An arginine on a strand of the target, a KTSC domain-containing protein from Haladaptatus pallidirubidus, meets both chains of the starting antibody Fv. Every structure and binding outcome here is a computer prediction, with nothing measured.

The target sequence: MPNQQPISALESTPDEIRVNLGEWVRVQSSNIHRVSYSKFDQVLAIEFHGGREYWYRGVPESIWEGLLAASSKGGYHHQNIKWDFPYVQVRGP

The starting design: VH: EVQLVESGGGLVQPGGSLRLSCAASGYTIIDHALNWVRQAPGKGLEWVGWIRPRSGLTTYAADFKRRFTFSLDTSKSTAYLQMNSLRAEDTAVYYCAKGAVVGNYQTEIMDVWGQGTLVTVSS VL: DIQMTQSPSSLSASVGDRVTITCSASQDVYKFLNWYQQKPGKAPKVLIYFANRLQSGVPSRFSGSGSGTDFTLTISSLQPEDFATYYCQQEWILPWTFGQGTKVEIK

This is the structural model for those sequences.
């Protein structure tokens, strides 16, 4: 049943984070399927091909704007996001 | 041993400028956020902002962006805080502090701090 | 910005006492709340992160609890070296903000 999917990687509070993400944007990338951002919560959400979804926290809007403008979304993610911000996995295996 | 050492504090007149340095050793400076935190005499801690690892992205609290600029010189393992248009309310001890991601990448703390450097803004 | 309010602003206690300090956030910060200790003339050091996780090297008499908007730091048996000011700091939304501090004095 679907309700056994991972909800959050956060310890002790598996389901309590509520973020109002903006509209999802599909991108052309070998790894990344779509991205979204909440300016209010400063959360960048990335869904990878295959369905895994990560939320990066403390992400300023300039990072979101840079991701949208980048010619290589995967390259931008690797250089500016993957190793720079704390994150949780909210979906996927 | 990770160490951070601030320098460059001193007495400056209102409207003046001052550059603080934060010399880092025992780790690779571009691998961790570098935070600036200040504390006015007898008061609490105030986060001034940070410069992010690798990307070099800066974020400033309040209106510090208008008067303060963070930078890094990676060849010297040193971060800088350029302060301009200083006011009496900028009088404080200024700390630099190294970020560390803990808790299985979920959270980031300021795990190593320098000793602080005093900036006094007065006539 | 998220406002952080600590209570009390100061307290005096004897060695061996149980000390409790509270921290209240102006909005939900979930468990993204850290506690720092600052001794006179020294830089702060982190005691607790993610509301209730003890940083390496911190004595087990320190503990944290809470989530959402209300948090507590507890010292189960106060020691002379615990004379310090304690700050909570939220790590949910930039800018990071600290409580105003709680000064703990040993009687």
């Amino acid at each position: 049943m679907p309700n056994q999917q991972p909800i959050s990687a956060l310890e002790s509070t598996p389901d309590e984070i509520r973020v109002n993400l903006g509209e999802w944007v599909r991108v052309q990338s070998s790894n990344i399927h779509r991205v979204s951002y909440s300016k209010f919560d400063q959360v960048l959400a990335i869904e990878f091909h295959g369905g895994r979804e990560y939320w990066y926290r403390g992400v300023p809007e300039s990072i979101w704007e840079g991701l949208l403008a980048a010619s290589s979304k995967g390259g931008y993610h690797h250089q500016n996001i993957k190793w720079d911000f704390p994150y949780v996995q909210v979906r996927g295996p | 041993e990770v160490q951070l050492v601030e320098s460059g504090g001193g007495l400056v007149q209102p409207g003046g400028s001052l550059r603080l340095s934060c010399a880092a050793s025992g780790y690779t400076i571009i691998d961790h956020a570098l935070n600036w935190v200040r504390q006015a005499p007898g008061k609490g801690l105030e986060w001034v902002g940070w410069i992010r690892p690798r990307s070099g992205l800066t974020t400033y609290a309040a209106d510090f962006k208008r008067r303060f600029t963070f930078s890094l010189d990676t060849s010297k393992s040193t971060a800088y805080l350029q302060m301009n248009s200083l006011r009496a309310e900028d009088t404080a001890v200024y700390y630099c502090a190294k970020g560390a991601v803990v808790g299985n990448y979920q959270t980031e703390i300021m795990d190593v701090w320098g000793q602080g450097t005093l900036v006094t803004v007065s006539s | 910005d998220i406002q952080m309010t600590q209570s009390p602003s100061s307290l005096s206690a004897s060695v061996g006492d149980r000390v409790t300090i509270t921290c209240s956030a102006s909005q939900d910060v979930y468990k993204f709340l850290n506690w720092y200790q600052q001794k006179p003339g020294k830089a702060p050091k982190v005691l607790i992160y993610f509301a209730n996780r003890l940083q390496s090297g911190v004595p087990s008499r320190f503990s944290g609890s809470g989530s959402g908007t209300d948090f507590t730091l507890t010292i189960s048996s106060l020691q002379p070296e615990d004379f310090a000011t304690y700050y909570c700091q939220q790590e949910w939304i930039l800018p990071w903000t600290f409580g105003q501090g709680t000064k703990v004095e040993i009687k």

Numbering runs sequentially along each chain. Binder residues are marked VH or VL, and unmarked residues belong to the target. That arginine is R57: it pairs with VL E91, lies against VL F32 and VL W92, and hydrogen bonds to the VH Q106 backbone. Each step edits the running best, initially the starting design.

## Step 1: Three loops

Do R to Y at VH position 54, S to H at VH 55, Y to F at VH 105 and I to V at VL 93 do anything to predicted binding? Yes, they weaken it.

VH Y54 keeps the contact with W83 and adds P2. VH H55 bonds to the Q79 backbone, giving up serine's hydrogen bond to D84 and its contact with N80, while VH R52 loses F85. VH F105 stays on Y87 and adds Q5, and VL V93 keeps D41 and Q42. Losing the D84 bond may matter, but no edit can be singled out.

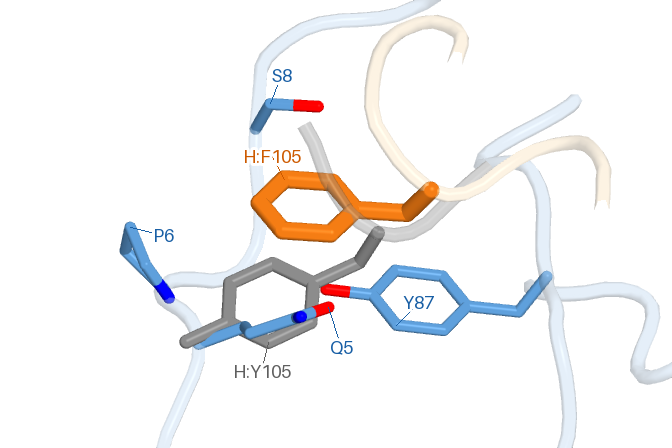
Y to F at VH 105 near Q5 and Y87, with the old side chain gray, the new one orange and target residues blue. Throughout, dashed lines are the polar contacts of just the one model drawn; the description keeps to bonds found in a majority of the models.

## Step 2: A CDR-H3 ring

If the running best acquires only Y to F at VH position 105, which way does predicted binding move? Upward, most likely.

Both rings rest against Y87, with the same backbone-to-backbone hydrogen bond. The hydroxyl seems dispensable, though the contacts do not explain the gain. This edit carries forward.

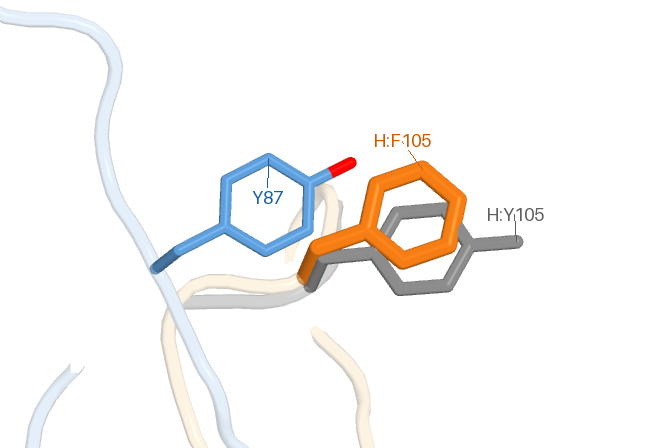
Y to F at VH 105 beside Y87.

## Step 3: Both CDR3 loops

What is the expected outcome of V to I at VH position 101, N to Y at VH 104, I to V at VL 93 and L to I at VL 94? Probably improved binding.

VH 101 stays against P86, and VL 93 against D41 and Q42. VH 104 trades a glancing contact with Y87 for L10. VL 94 keeps its backbone bond to Q42 and now leans on that residue instead of G58.

The whole pose shifts: VH F105 leaves Y87, VH W50 replaces VH L57 against F85, VH D31 reaches M1, and the VH S55 backbone bonds to D84. The gain may reflect a better overall fit. All four edits carry forward and share the credit.

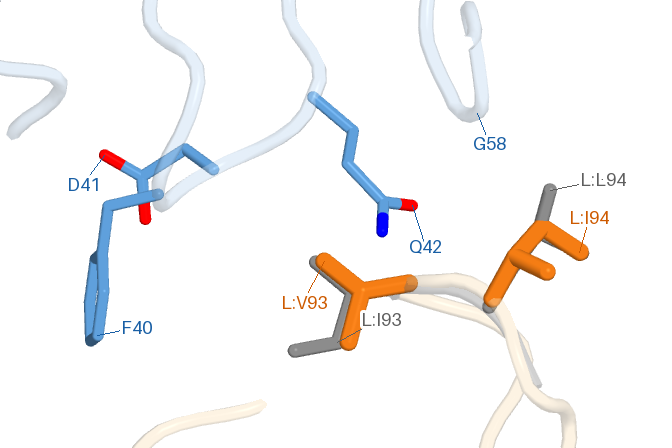
I to V at VL 93 and L to I at VL 94 near D41, Q42 and G58.

## Step 4: Around R57

Is any binding penalty predicted from Q to L at VH position 106 with F to E at VL 32? Yes, a large one.

The variant has no reliable modelled placement. In the running best, VH Q106 lies along P86 and Y87 and bonds to the Y87 backbone, which leucine's side chain cannot do. VL F32 covers I17 and R57. Glutamate might seem a natural partner for arginine, but it would put charge against greasy I17. Either edit could be responsible.

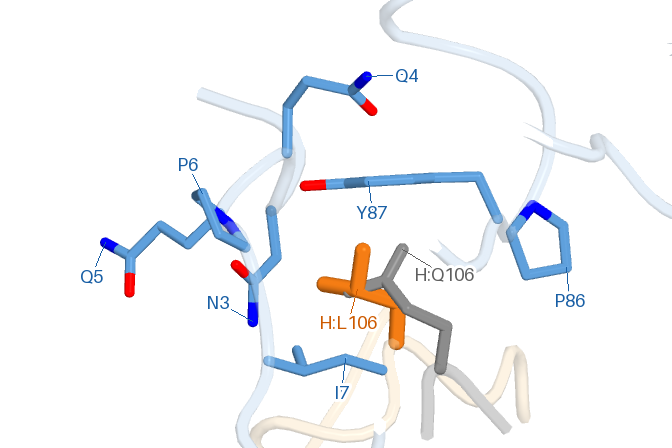
Q to L at VH 106 near P86 and Y87.

## Step 5: CDR-H2 and VL

Does a variant with S to Y at VH position 55, Y to F at VL 30, F to E at VL 32 and V to S at VL 93 show enhanced predicted affinity? No, it is greatly diminished.

Again the complex is too uncertain to read new contacts. The edits replace the small serine bonded to D84, remove a hydroxyl near R18, and alter contacts with I17, R57, D41 and Q42. Both large losses so far include VL E32, making it a suspect, though it is never tested alone.

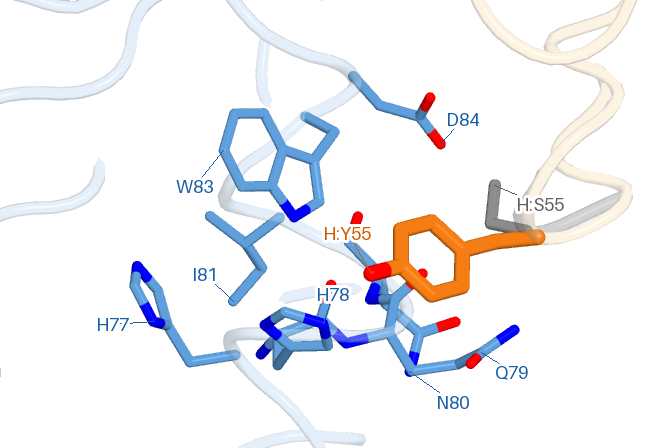
S to Y at VH 55 near N80 and D84, with the variant laid onto the earlier design's pose.

## Step 6: Beside W83

Is R to T at VH position 54 expected to strengthen, weaken or preserve binding? It weakens it, by this estimate.

Arginine lies against W83 and its backbone bonds to Q79. Threonine only grazes W83 and D84, and nearby contacts with M1, N80 and F85 disappear. Arginine's long, positive side chain probably suits the tryptophan ring better than a short, branched one.

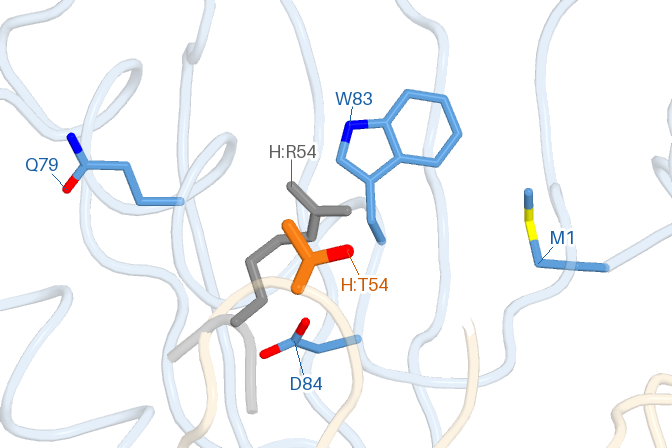
R to T at VH 54 near Q79, W83 and D84.

## Step 7: Two smaller side chains

Do R to S at VH position 54 and F to I at VL 32 change predicted binding at all? Yes, they weaken it.

VH S54 still touches W83, and its backbone bonds to D84 instead of Q79. VL I32 loses I17 and scarcely reaches R57. Elsewhere, VH P53 and VH F105 gain contacts while those with M1 and F85 go. Both edits remove a broad, flat group, and either could account for the decline.

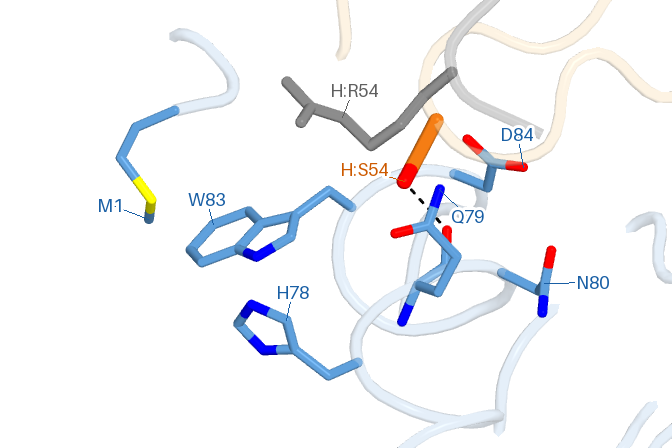
R to S at VH 54 near Q79, W83 and D84.

## Step 8: A CDR-L1 hydroxyl

Suppose the running best acquires Y to F at VL position 30: where does predicted binding go? Probably nowhere; it stays flat.

Tyrosine rests against E16 and I17 and bonds to the R18 backbone. Phenylalanine loses the bond but touches all three, suggesting that the ring does the useful work. Tyrosine stays.

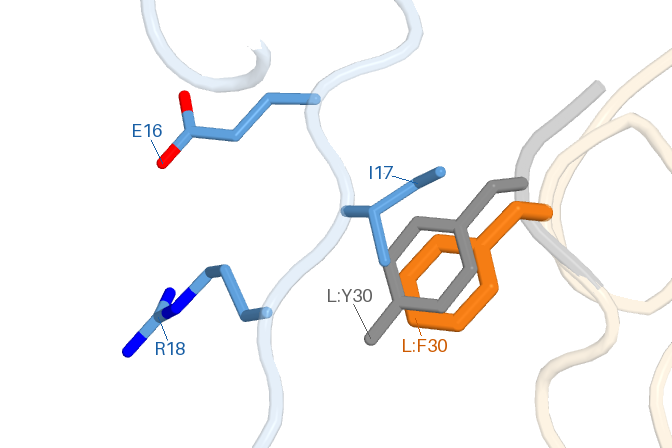
Y to F at VL 30 beside E16, I17 and R18.

## Step 9: Beside D84

What is the expected outcome of R to K at VH position 52? Probably unchanged binding.

Lysine reproduces arginine's bond to the D84 backbone and its contacts with D84 and F85. A long hydrogen bond donor of either kind appears to serve. Arginine stays.

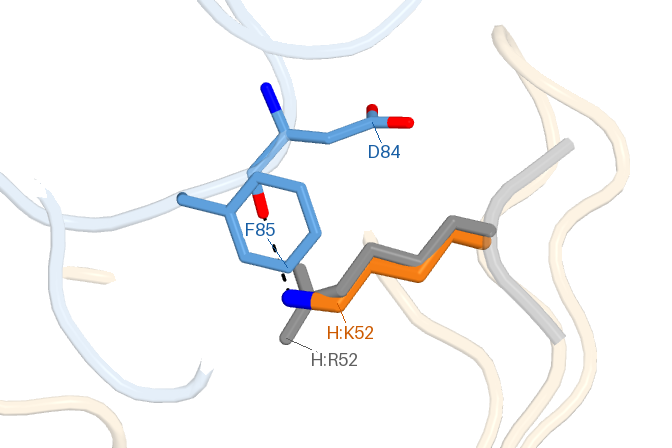
R to K at VH 52 beside D84 and F85.

## Step 10: The CDR-H3 tip

Any predicted binding penalty from Y to K at VH position 104? None, and no bonus either.

Tyrosine touches L10, whereas lysine touches I7. Both lie near the target's N-terminus, which seems to accept very different chemistry here. Tyrosine stays.

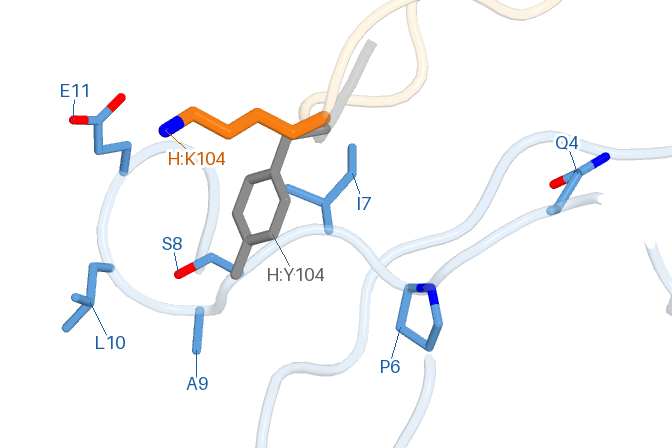
Y to K at VH 104 near I7 and L10.

## Step 11: VH 52 again

Does R to V at VH position 52 enhance predicted affinity over the running best? No, it diminishes it.

Valine still touches D84 but loses F85 and the bond to the D84 backbone. New D84 contacts from VH P53 and VH R54 apparently do not compensate. Since lysine is tolerated, reach and hydrogen bonding are the likely requirements.

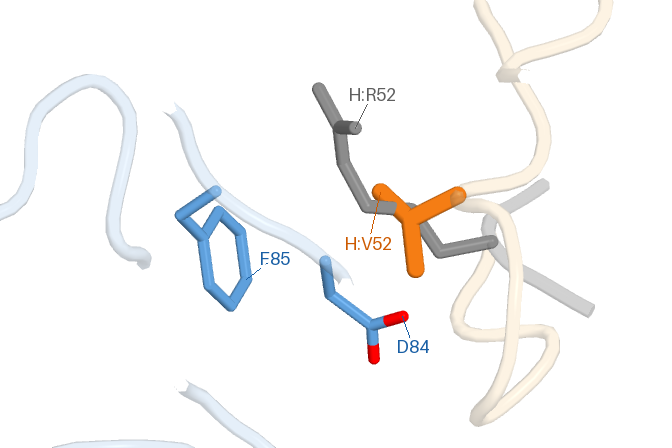
R to V at VH 52 near D84 and F85.

## Step 12: VH 105 again

Would F to Y at VH position 105 strengthen, weaken or preserve modelled binding? It preserves it, by this estimate.

In the shifted pose, phenylalanine meets L10, E11 and P14, while tyrosine meets A9. The preference seen in step 2 may therefore belong to the earlier pose. Phenylalanine stays.

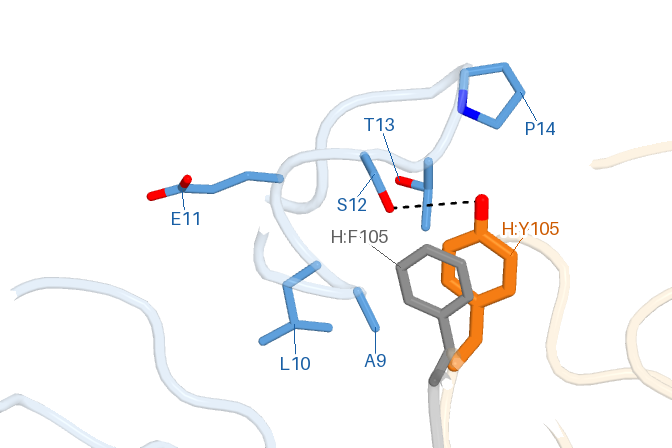
F to Y at VH 105 near A9, L10, E11 and P14.

## Step 13: CDR-L2

Does R to K at VL position 53 do anything to predicted binding? Not really, it is neutral.

Neither residue makes a lasting contact with the target, and the charge is conserved. The edit is not kept.

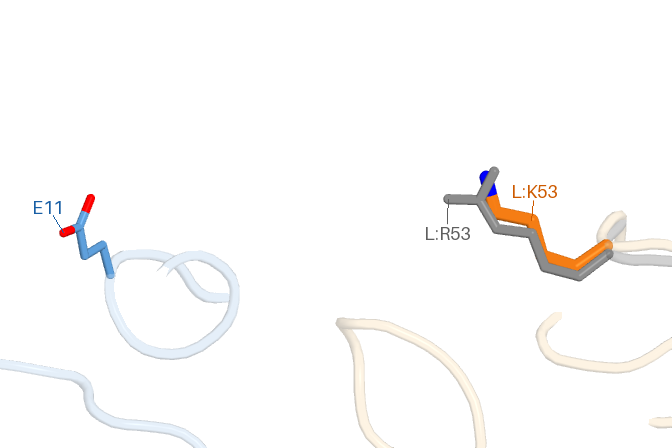
R to K at VL 53, shown with E11.

## Step 14: Two polar replacements

With F to E at VH position 105 and V to T at VL 93, which way does predicted binding move? Probably neither way.

VH E105 gives up the ring's contacts with L10, E11 and P14, suggesting that they contribute little. VL T93, shaped much like valine, keeps D41 and Q42. Neither edit is kept.

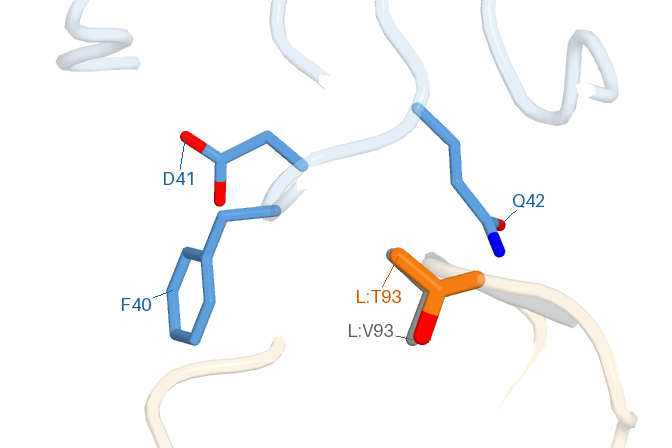
V to T at VL 93 beside F40, D41 and Q42.

## Step 15: CDR-H1 and CDR-H3

What outcome is expected from D to E at VH position 31 with T to A at VH 107? Probably improved binding.

VH 31 loses its contact with M1, and VH 107 only skims R57 before and after. Elsewhere, VL W92 gains V43 and VH W50 loses F85. These contacts do not clearly explain the gain. Both edits carry forward.

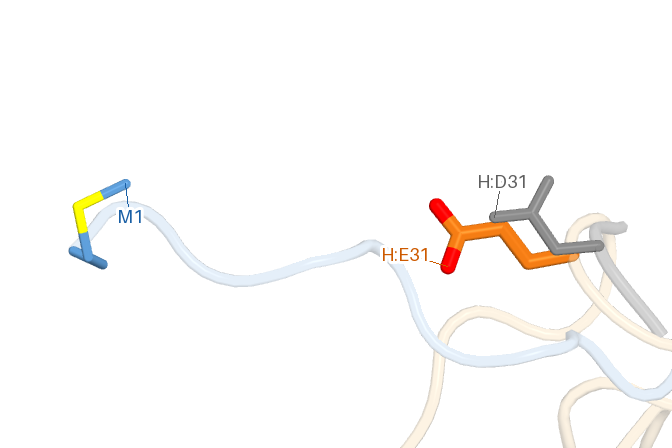
D to E at VH 31, shown with M1.

## Step 16: Two larger side chains

Is there a predicted penalty from S to L at VH position 55 with V to I at VL 93? Yes, there is.

VH L55 touches N80, D84 and F85 but cannot make serine's hydrogen bond to D84. VH R54 gains a salt bridge to D84 and leaves W83, while VH R52 no longer rests against D84. VL I93 keeps the same partners. Disruption around D84 is a plausible cause, though the edits are not separated.

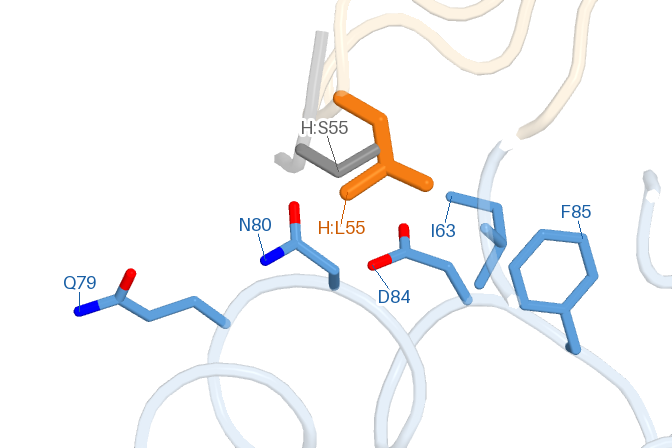
S to L at VH 55 near N80, D84 and F85.

## Step 17: CDR-H3 and the salt bridge

Do Y to E at VH position 104, F to R at VH 105, Q to G at VH 106 and E to D at VL 91 enhance predicted affinity? No, it is comparable.

VH 104 has no stable contact before or after. VH 105, also free in the running best, now forms a salt bridge with D15. VH G106 loses P86 and Y87 but keeps the backbone bond to R57. VL D91 preserves both its backbone bond and its salt bridge to R57, and the VL W92 backbone adds another bond. Gains may offset losses. These edits are not kept.

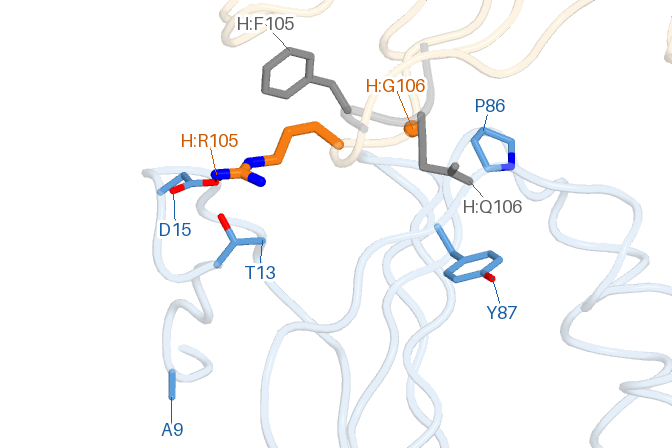
Q to G at VH 106 and F to R at VH 105 near D15, P86 and Y87.

## What the target favors

The overall best is the design from step 15. It has E31, I101, Y104, F105 and A107 in VH and V93 and I94 in VL, with a confidently modelled interface and far better predicted binding than the start.

Its sequence: VH: EVQLVESGGGLVQPGGSLRLSCAASGYTIIEHALNWVRQAPGKGLEWVGWIRPRSGLTTYAADFKRRFTFSLDTSKSTAYLQMNSLRAEDTAVYYCAKGAIVGYFQAEIMDVWGQGTLVTVSS VL: DIQMTQSPSSLSASVGDRVTITCSASQDVYKFLNWYQQKPGKAPKVLIYFANRLQSGVPSRFSGSGSGTDFTLTISSLQPEDFATYYCQQEWVIPWTFGQGTKVEIK

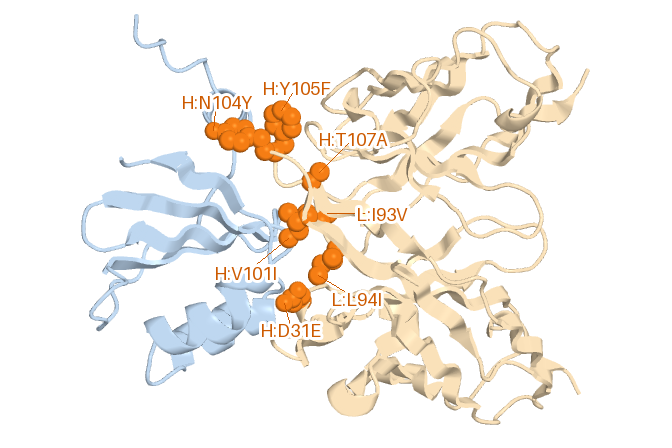
The final complex, with the target pale blue, the binder pale orange and side chains that differ from the start as orange spheres.

Around R57 and I17, the predictions favor an acid at VL 91 and aromatic rings at VL 30 and VL 32. VL W92, never edited, spans I17, V19, D41, V43 and R57. The backbones of VH 106 and VL 94 bond to R57 and Q42, while a compact residue at VL 93 meets D41 and Q42.

Around W83 and D84, they favor a long donor, arginine or lysine, at VH 52, arginine at VH 54 and a small, hydrogen-bonding serine at VH 55. Hydrophobic VH L57 covers P60 and I63, and VH I101 covers P86. VH 104 and VH 105 tolerate varied side chains in the later pose.

The predictions argue against short side chains at VH 52 and VH 54. They also disfavor bulk at VH 55 and loss of the ring at VL 32, especially to glutamate, although those two warnings rest only on combined edits.